# An antibody Fv against an arsR-type HTH protein

The binder covers a largely helical patch on a bacterial HTH arsR-type domain-containing protein, where histidines and charged side chains surround a methionine and a leucine. All structures here are computed, and each outcome is a prediction of how binding changes, with no measurement behind it.

Target sequence: MATKAKSASPALTDLRALEQAAECLKTLAHPHRLRMVQMLLRGRYTVGELAEACGIASHMASEHLRLMQRCGFLTSEKDGRRAYYQVAEPHLADLMRCVEARFGG

Starting Fv: VH: EVQLQESGPSLVKPSQTLSLTCSVTGDSVTDDDYSWIRKFPGNKLEYMGYIDRRGNTYYHPSLKSRISITRDTSKNQYYLQLNSVTTEDTATYYCARFGLEYWGQGTSVTVSS VL: DIVLTQSPATLSVTPGDSVSLSCRASQSFDFGLHWYQQKSHESPRLLIKYATELVSGIPSRFSGSGSGTDFTLSINSVETEDFGMYFCQQSGEDYITFGGGTKLEIK

Modelled complex:
């Protein structure tokens, strides 16, 4: 018979996992990164189009996108000579809905 | 291979405008963002600003009132103008492509009466 | 303002020694921390980008570590061509700053 029972039912997430979650949330803690996620959840955009929407240089947009890709929020693919990013974290839409509900109109 | 070369005066009088040229070869000044950086006596580096692919400029806040970065795409050059210089502007000036992997050799500028 | 404090200001070593150079930021910053070497009469040379990524063509005796606000450049077995100034640099959308530098010198 299997003898290892886990009778405790902790509702709380382990602090080490929360440390990792905090680092990922810091990745979203920038208005231009939030705007890019907002746009990428709604459509397909080049790095240049994302940069223009944020009023920043294309190289700066690439830096923001790289940060979000490294933490697993985005993936990228090449389509000919252009790179496109997509949302890779399925729960990112839920997070952005909360942000938009709190701070949107 | 991208190469950058600074040119301009080595001596400028206080209150005048410092004007420098960066000549770029191996890349077009419209294909990347291009920067000016300076190194003061005592080895302090200051990032002064850049001009992006579309011609928009971004400047260090402490210099914003007196700096201008422009370009001439037909000559593949970009320029630094620094108005109202003082002896505190004495430095070695570098042009660099934005990623800061490619730097010019630097040009020494002294601001002195 | 993000201030990068490098320590020590001067580090005197014998070739073959292994050394660590410190860079500490006054607060977190947007993109990454990068390391540069500048020898006498030369332009700065990028060694490490994003704290840990060794640039192509840079010897493997150089390495970077750290995160958040505390960063380290390590040189395993210093060679005579390694003497010079070392700078850290942080980047952000509106503001790029350099550390004050560490001079690596013989003896």
């Amino acid at each position: 018979m299997a003898t290892k029972a886990k009778s405790a039912s902790p509702a709380l997430t382990d602090l080490r996992a929360l440390e990792q979650a905090a680092e990922c949330l810091k990745t979203l803690a920038h208005p231009h990164r939030l705007r890019m996620v907002q746009m990428l959840l709604r459509g397909r955009y080049t790095v240049g189009e994302l940069a223009e929407a944020c009023g920043i240089a294309s190289h700066m947009a690439s830096e923001h996108l790289r940060l979000m890709q490294r933490c697993g929020f985005l993936t990228s693919e090449k389509d000919g000579r252009r790179a496109y990013y997509q949302v890779a974290e399925p729960h990112l839409a839920d997070l952005m809905r909360c942000v938009e509900a709190r701070f949107g109109g | 291979e991208v190469q950058l070369q600074e040119s301009g005066p080595s001596l400028v009088k206080p209150s005048q405008t410092l004007s420098l040229t960066c000549s770029v070869t191996g890349d077009s000044v419209t294909d990347d963002d291009y920067s000016w950086i300076r190194k003061f006596p005592g080895n302090k580096l200051e990032y002064m600003g850049y001009i992006d692919r579309r011609g928009n400029t971004y400047y260090h806040p402490s210099l914003k009132s007196r700096i201008s970065i422009t370009r001439d795409t037909s000559k593949n050059q970009y320029y630094l103008q620094l108005n109202s210089v003082t002896t505190e502007d004495t430095a070695t000036y570098y042009c660099a492509r934005f990623g800061l992997e490619y730097w010019g050799q630097g040009t020494s500028v002294t601001v002195s009466s | 303002d993000i201030v990068l404090t490098q320590s020590p200001a001067t580090l005197s070593v014998t070739p073959g020694d292994s050394v660590s150079l410190s860079c500490r930021a006054s607060q977190s910053f947007d993109f990454g921390l990068h390391w540069y070497q500048q020898k006498s009469h030369e332009s700065p040379r990028l060694l490490i980008k994003y704290a840990t990524e060794l640039v192509s063509g840079i010897p493997s005796r150089f390495s970077g570590s750290g995160s958040g606000t505390d960063f380290t450049l390590s040189i395993n077995s210093v060679e005579t061509e390694d003497f010079g100034m070392y700078f850290c640099q942080q980047s952000g959308e509106d503001y790029i700053t350099f550390g004050g530098g560490t001079k690596l010198e013989i003896k």

Numbering is sequential along each chain. Antibody residues are labelled VH or VL, and unlabelled residues belong to the target.

At the start, VH Tyr50 rests on Ala57, VH Arg54 hydrogen-bonds to the Ile56 backbone, and VH Phe98 lies against His59 and Met60. VL Phe31 covers Met60, Glu63, His64 and Leu67, with VL Tyr50, VL Glu53 and VL Glu93 making polar contacts nearby. Each mutant is built on and compared with the current lead, initially this design.

1. VL F31E/Y50A/E53A is predicted to bind more weakly. It removes the ring over the Met60 patch, the tyrosine that hydrogen-bonds to Glu63 and packs against Arg66, and the glutamate that forms a salt bridge with Arg66. The mutant cannot be placed reliably on the target, and any of these losses could matter.

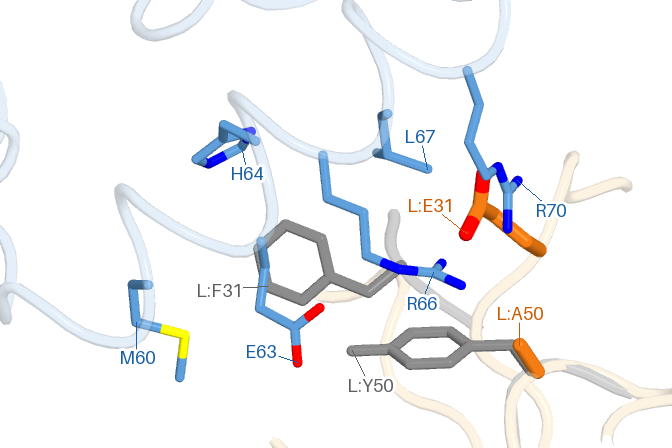
VL F31E and Y50A are overlaid on the earlier pose near Met60, Glu63 and Arg66, with old side chains gray, new ones orange and target residues blue. Each close-up shows one of several predicted models, with close polar atoms joined by dashes; the discussion ignores those that don't recur across predictions.

2. With VH R53Y, computed binding goes down. The arginine, in CDR-H2, only grazes Ser58 and His59, and the tyrosine's position is uncertain. Its charge or flexibility may count, but such faint contacts do not explain the result.

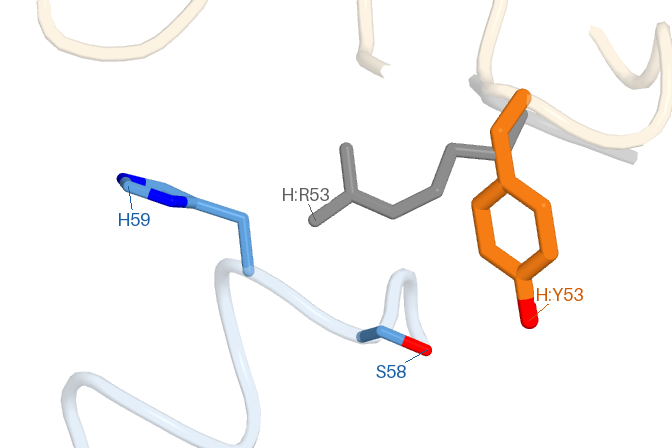
VH R53Y is overlaid on the earlier pose beside Ser58 and His59.

3. VH D52G with VL Y50F/E93Q is computed to be unfavorable. VH Asp52 only brushes Ala57, but VL Tyr50 loses the hydroxyl available to Glu63, and VL Glu93, hydrogen-bonded to His32 and His64, loses its charge. No dependable pose emerges, and the effects cannot be separated.

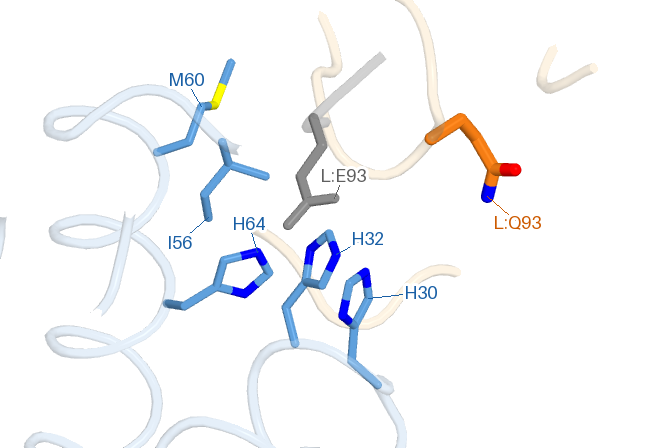
VL E93Q is overlaid on the earlier pose near His30, His32 and His64.

4. VH F98L with VL D30L/Y50W is predicted to destabilize the complex. Leucines replace the ring against His59 and Met60 and an aspartate at the rim near His30 and Leu67, while a bulkier ring replaces the tyrosine at Glu63. Poorer fit is plausible, though the binding geometry is unresolved.

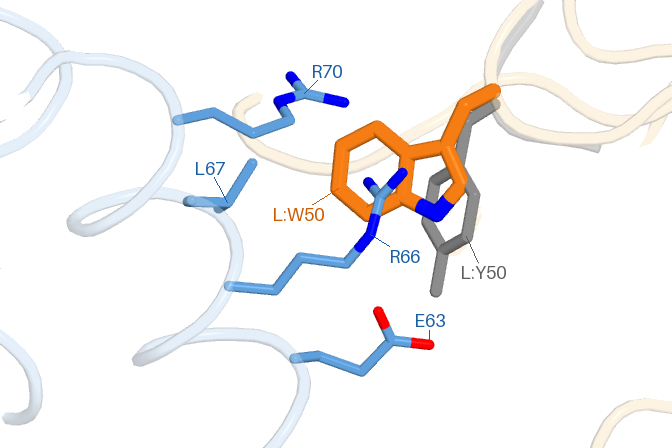
VL Y50W is overlaid on the earlier pose near Glu63, Arg66 and Arg70.

5. VH Y50F is predicted to be harmful. The tyrosine packs against Ala57, and phenylalanine lacks only its hydroxyl. That group has no evident hydrogen bond to the target, and the mutant has no trustworthy pose, so the cause is unclear.

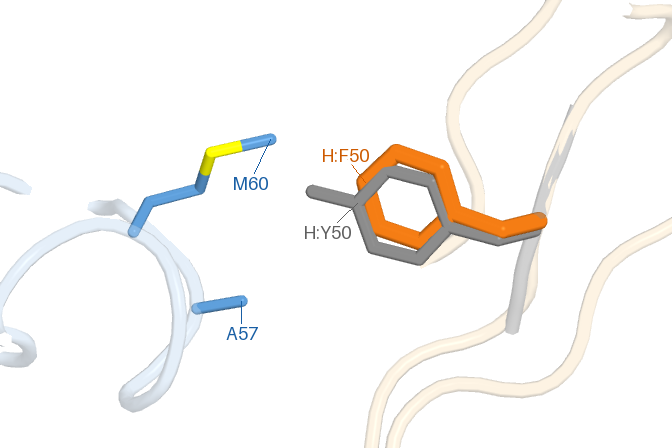
VH Y50F is overlaid on the earlier pose beside Ala57 and Met60.

6. Computed binding falls with VL E93K. This CDR-L3 glutamate hydrogen-bonds to His32 and His64, and lysine cannot accept hydrogen bonds as a carboxylate does. Although the new contacts are unknown, this suggests that the histidines suit an acidic partner.

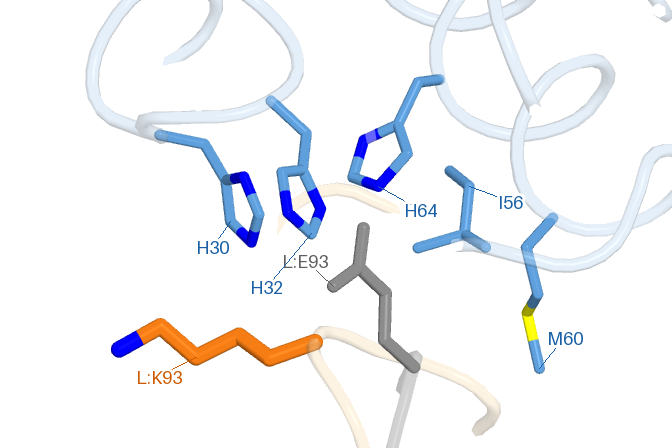
VL E93K is overlaid on the earlier pose near His30, His32 and His64.

7. VL Y50R leaves predicted binding about the same, so the current lead stays. The tyrosine contacts both Glu63 and Arg66, and arginine might trade attraction to the first against repulsion from the second. Without a reliable pose, that is conjecture.

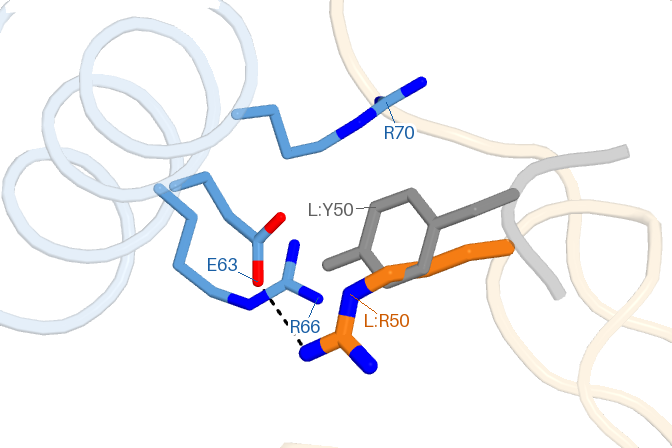
VL Y50R is shown with Glu63, Arg66 and Arg70.

8. VH D33K with VL G92L/E93D is predicted to bind more weakly. It reverses a charge at the edge of Ala57 and His59, adds bulk near Met60, and shortens the acid that reaches His32 and His64. Its placement is uncertain, and no substitution can be singled out.

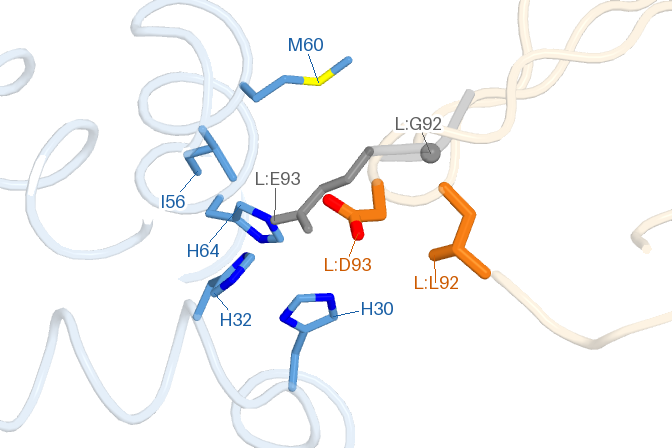
VL E93D and G92L are overlaid on the earlier pose near His32, Met60 and His64.

9. VL D30N is computed to be unfavorable. The aspartate has only glancing contact with His30 and Leu67, and asparagine keeps its shape while removing its charge. Longer-range attraction to basic target residues could be involved, but there is no firm pose to support this.

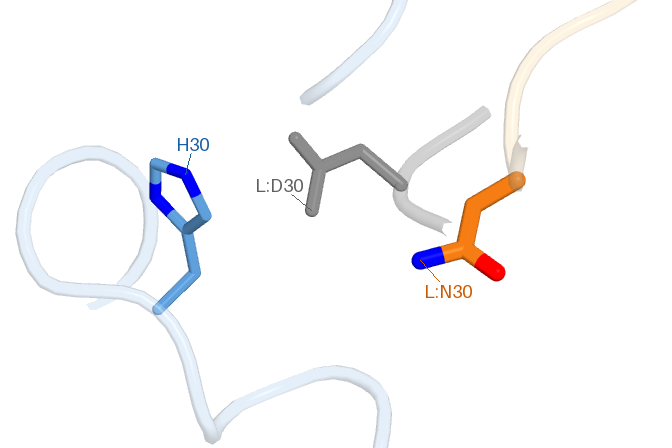
VL D30N is shown beside His30.

10. VH Y58R is predicted to bind more tightly and becomes the current lead. The tyrosine skims the Gly55 to Ala57 stretch, whereas the arginine makes no lasting target contact. Elsewhere, VH Asp33 now packs against Ala57 and VH Arg53 against Gly48, while the hydrogen bonds from VL Tyr50 to Glu63 and from VL Glu93 to His64 disappear. The benefit appears indirect, perhaps arising from how the VH loops settle.

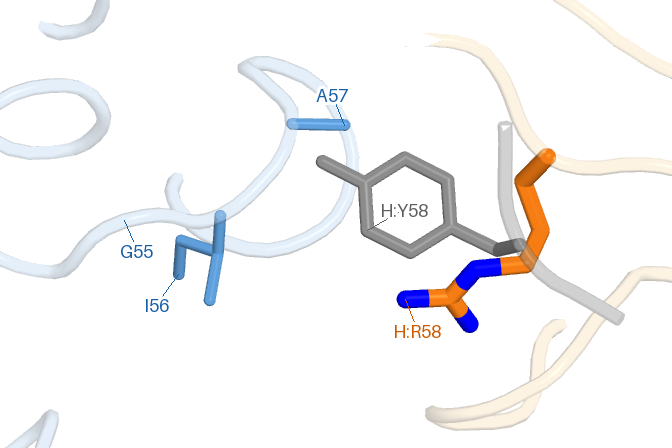
VH Y58R is shown with Gly55, Ile56 and Ala57.

11. Computed binding goes up with VH F98H, which is carried forward. In the preceding design, this CDR-H3 phenylalanine packs against His59. Histidine keeps that contact, adds packing against Ser58 and hydrogen-bonds to Ser62, while VL His34 and the VL Gly32 backbone gain hydrogen bonds to Glu63. A smaller, polar ring seems to suit this serine-lined spot, since it can both pack and hydrogen-bond.

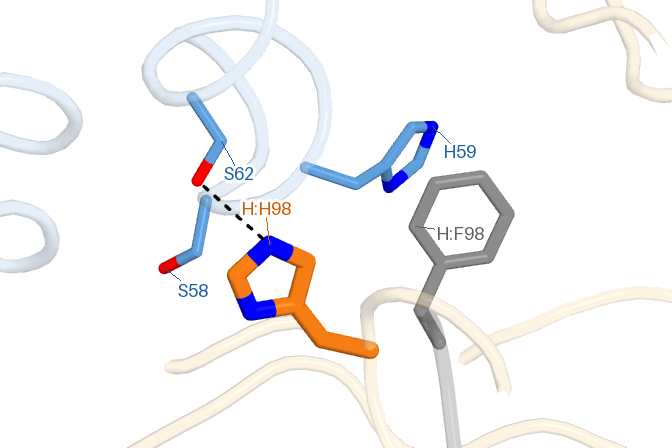
VH F98H is shown with Ser58, His59 and Ser62.

12. VH D32Y is predicted to be harmful. The CDR-H1 aspartate just reaches Ser58, the tyrosine finds no stable partner, and the pose shifts. Neighboring VH Asp33 loses its packing against Ala57 and Ser58 and its hydrogen bond to the Ser58 backbone. New contacts from VH Asp33 to His59, VH Tyr50 to Met60 and VL Tyr50 to Glu63 apparently fail to compensate.

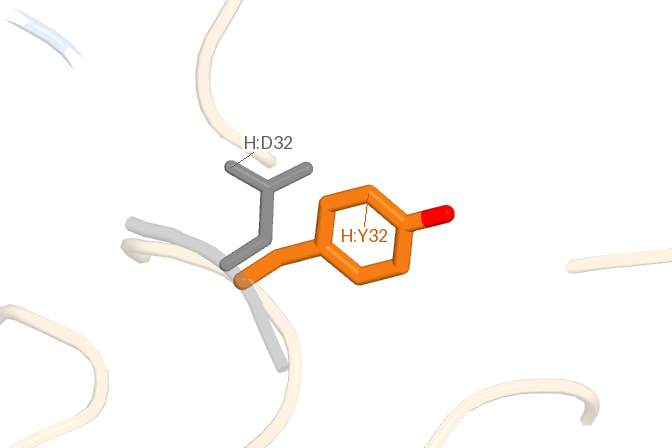
VH D32Y is shown with the old binder overlaid on the new pose and no target residue close enough to draw.

13. VH D31A with VL D30T/Y50Q is predicted to destabilize the complex. The alanine and threonine stay peripheral, like the aspartates they replace. The glutamine keeps the tyrosine's packing against Arg66, reaches Arg70 and hydrogen-bonds to Glu63, and VL Thr52 bonds to Arg70. However, the VL Gly32 backbone loses its bond to Glu63, and VL Lys49 approaches the like-charged Arg66. Those costs, or the removal of acids near target arginines, may outweigh the gains.

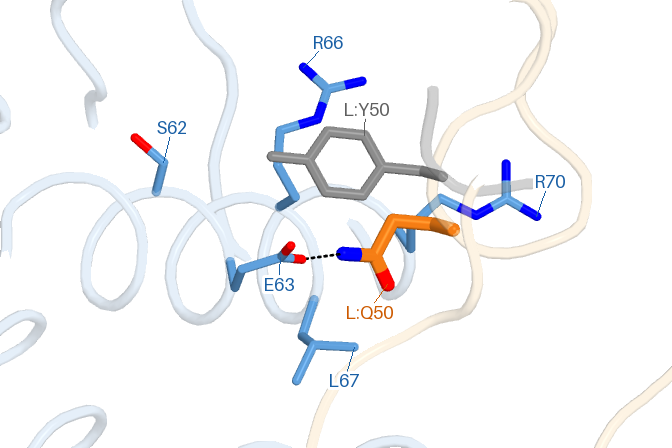
VL Y50Q is shown with Glu63, Arg66 and Arg70.

14. VH Y50R/R54H with VL D30L is predicted to bind far more weakly. In the current lead, VH Tyr50 packs against Ala57 and His59, VH Arg54 lies along Glu52 and Gly55, and VL Asp30 grazes Leu67. Disturbing both CDR-H2 contacts could be costly, but the pose is unresolved and the VL substitution may contribute.

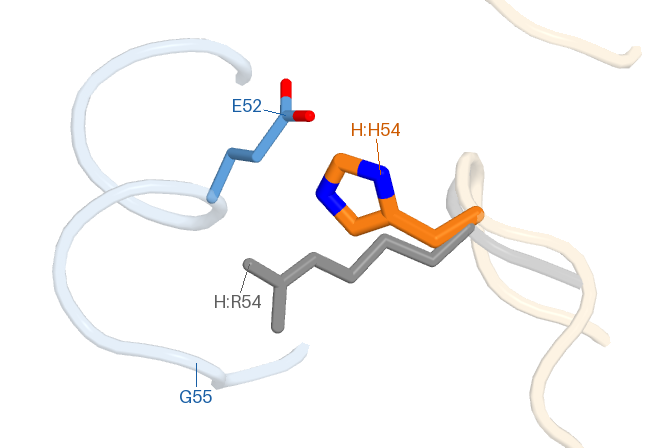
VH R54H is overlaid on the earlier pose beside Glu52 and Gly55.

15. VL F31D is computed to be unfavorable. The CDR-L1 ring's packing across Met60, Glu63, His64 and Leu67 gives way to a salt bridge with Arg66. VL Asp30 also pairs with Arg70 and VH Arg97 bonds to the Arg81 backbone, but VL Gly32 and VL His34 lose their bonds to Glu63. Exposed salt bridges are probably poor compensation for covering a partly nonpolar patch.

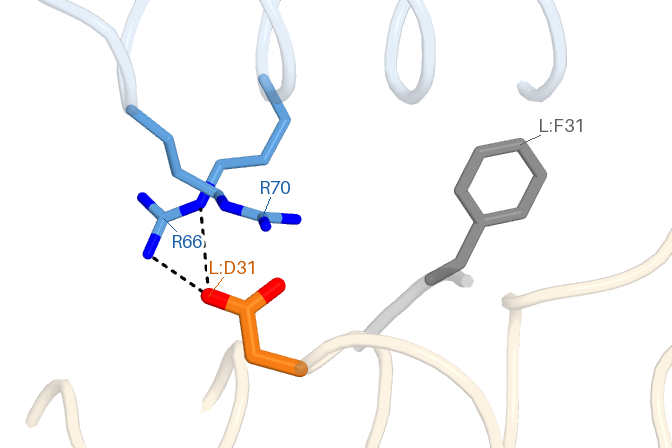
VL F31D is shown near Arg66 and Arg70, with the old binder overlaid on the new pose.

16. VL Y50F is predicted to be harmless, though no improvement, and is not kept. Phenylalanine retains the packing against Arg66, adds packing against Glu63 and makes a backbone hydrogen bond to Arg70. The tyrosine has no hydrogen bond to Glu63 in the current lead, which may be why its hydroxyl is dispensable here.

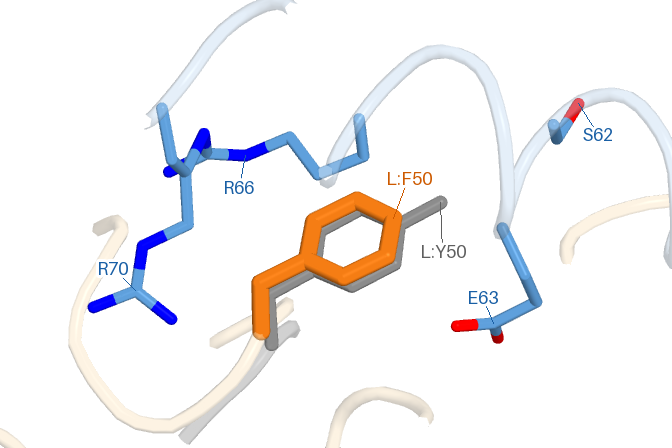
VL Y50F is shown with Glu63, Arg66 and Arg70.

17. VH G99P with VL S91N/G92D is predicted to bind far more tightly and becomes the current lead. VL Asn91 hydrogen-bonds to Glu63, where serine only packed. VH Pro99, like the glycine before it, has no persistent target contact, and VL Asp92 remains at the fringe of Met60. VL Tyr50 regains its bond to Glu63, VH Asp33 packs against His59, and VH Arg53 trades its Gly48 packing and Glu52 salt bridge for a hydrogen bond to Ser58. VH His98 loses its packing against Ser58. The new amide and a stiffer CDR-H3 are both plausible contributors, but neither is tested alone.

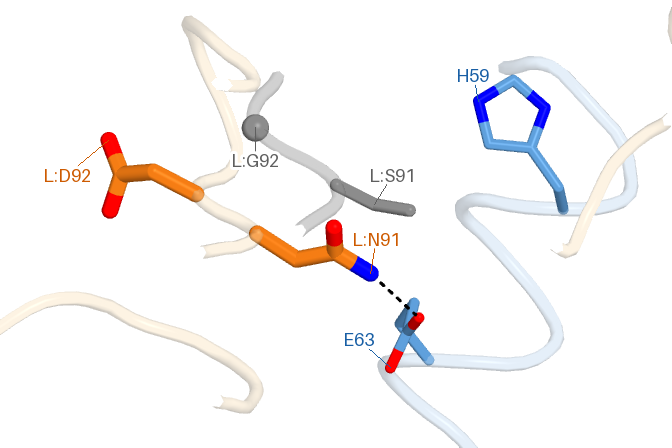
VL S91N and G92D are shown with His59 and Glu63.

The best design overall carries VH Y58R/F98H/G99P and VL S91N/G92D. It is predicted to bind far more tightly than the starting Fv, with moderate confidence in the modelled interface.

Final Fv: VH: EVQLQESGPSLVKPSQTLSLTCSVTGDSVTDDDYSWIRKFPGNKLEYMGYIDRRGNTRYHPSLKSRISITRDTSKNQYYLQLNSVTTEDTATYYCARHPLEYWGQGTSVTVSS VL: DIVLTQSPATLSVTPGDSVSLSCRASQSFDFGLHWYQQKSHESPRLLIKYATELVSGIPSRFSGSGSGTDFTLSINSVETEDFGMYFCQQNDEDYITFGGGTKLEIK

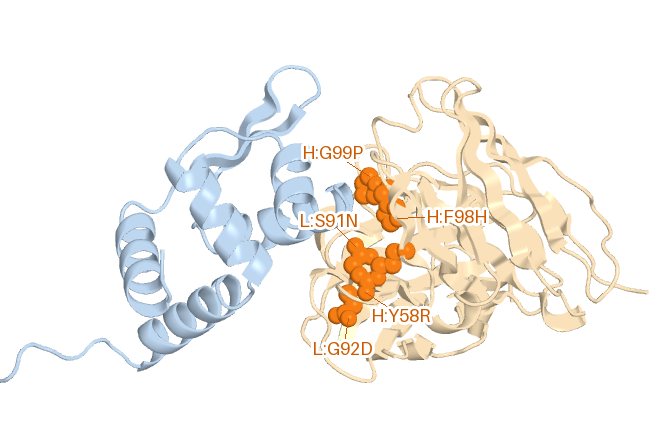
The final complex is shown with the target pale blue, the binder pale orange and side chains that differ from the start as orange spheres.

Along Ala57 to His59, the predictions favor side chains that combine packing with polarity: tyrosine at VH 50, histidine at VH 98, and VH Asp33 hydrogen-bonding to the backbone. They also favor arginines at VH 53 and VH 58, although the latter seems to act indirectly.

Over Met60, His64 and Leu67, they favor the phenylalanine at VL 31, with an acid at VL 93 toward the target's histidines, finally His30. Glu63 appears to want hydrogen-bond donors such as VL Asn91, whose benefit is seen only together with VH Pro99 and VL Asp92. Arg66 is met by VL Glu53 and by VL 50, where tyrosine, phenylalanine and arginine each appear tolerable.

The predictions argue against trading VL Phe31 for an acid, placing lysine at VL 93, removing the VH Tyr50 hydroxyl, or putting tyrosine at VH 32 or VH 53. They also favor keeping VL Asp30, despite how little it touches the target.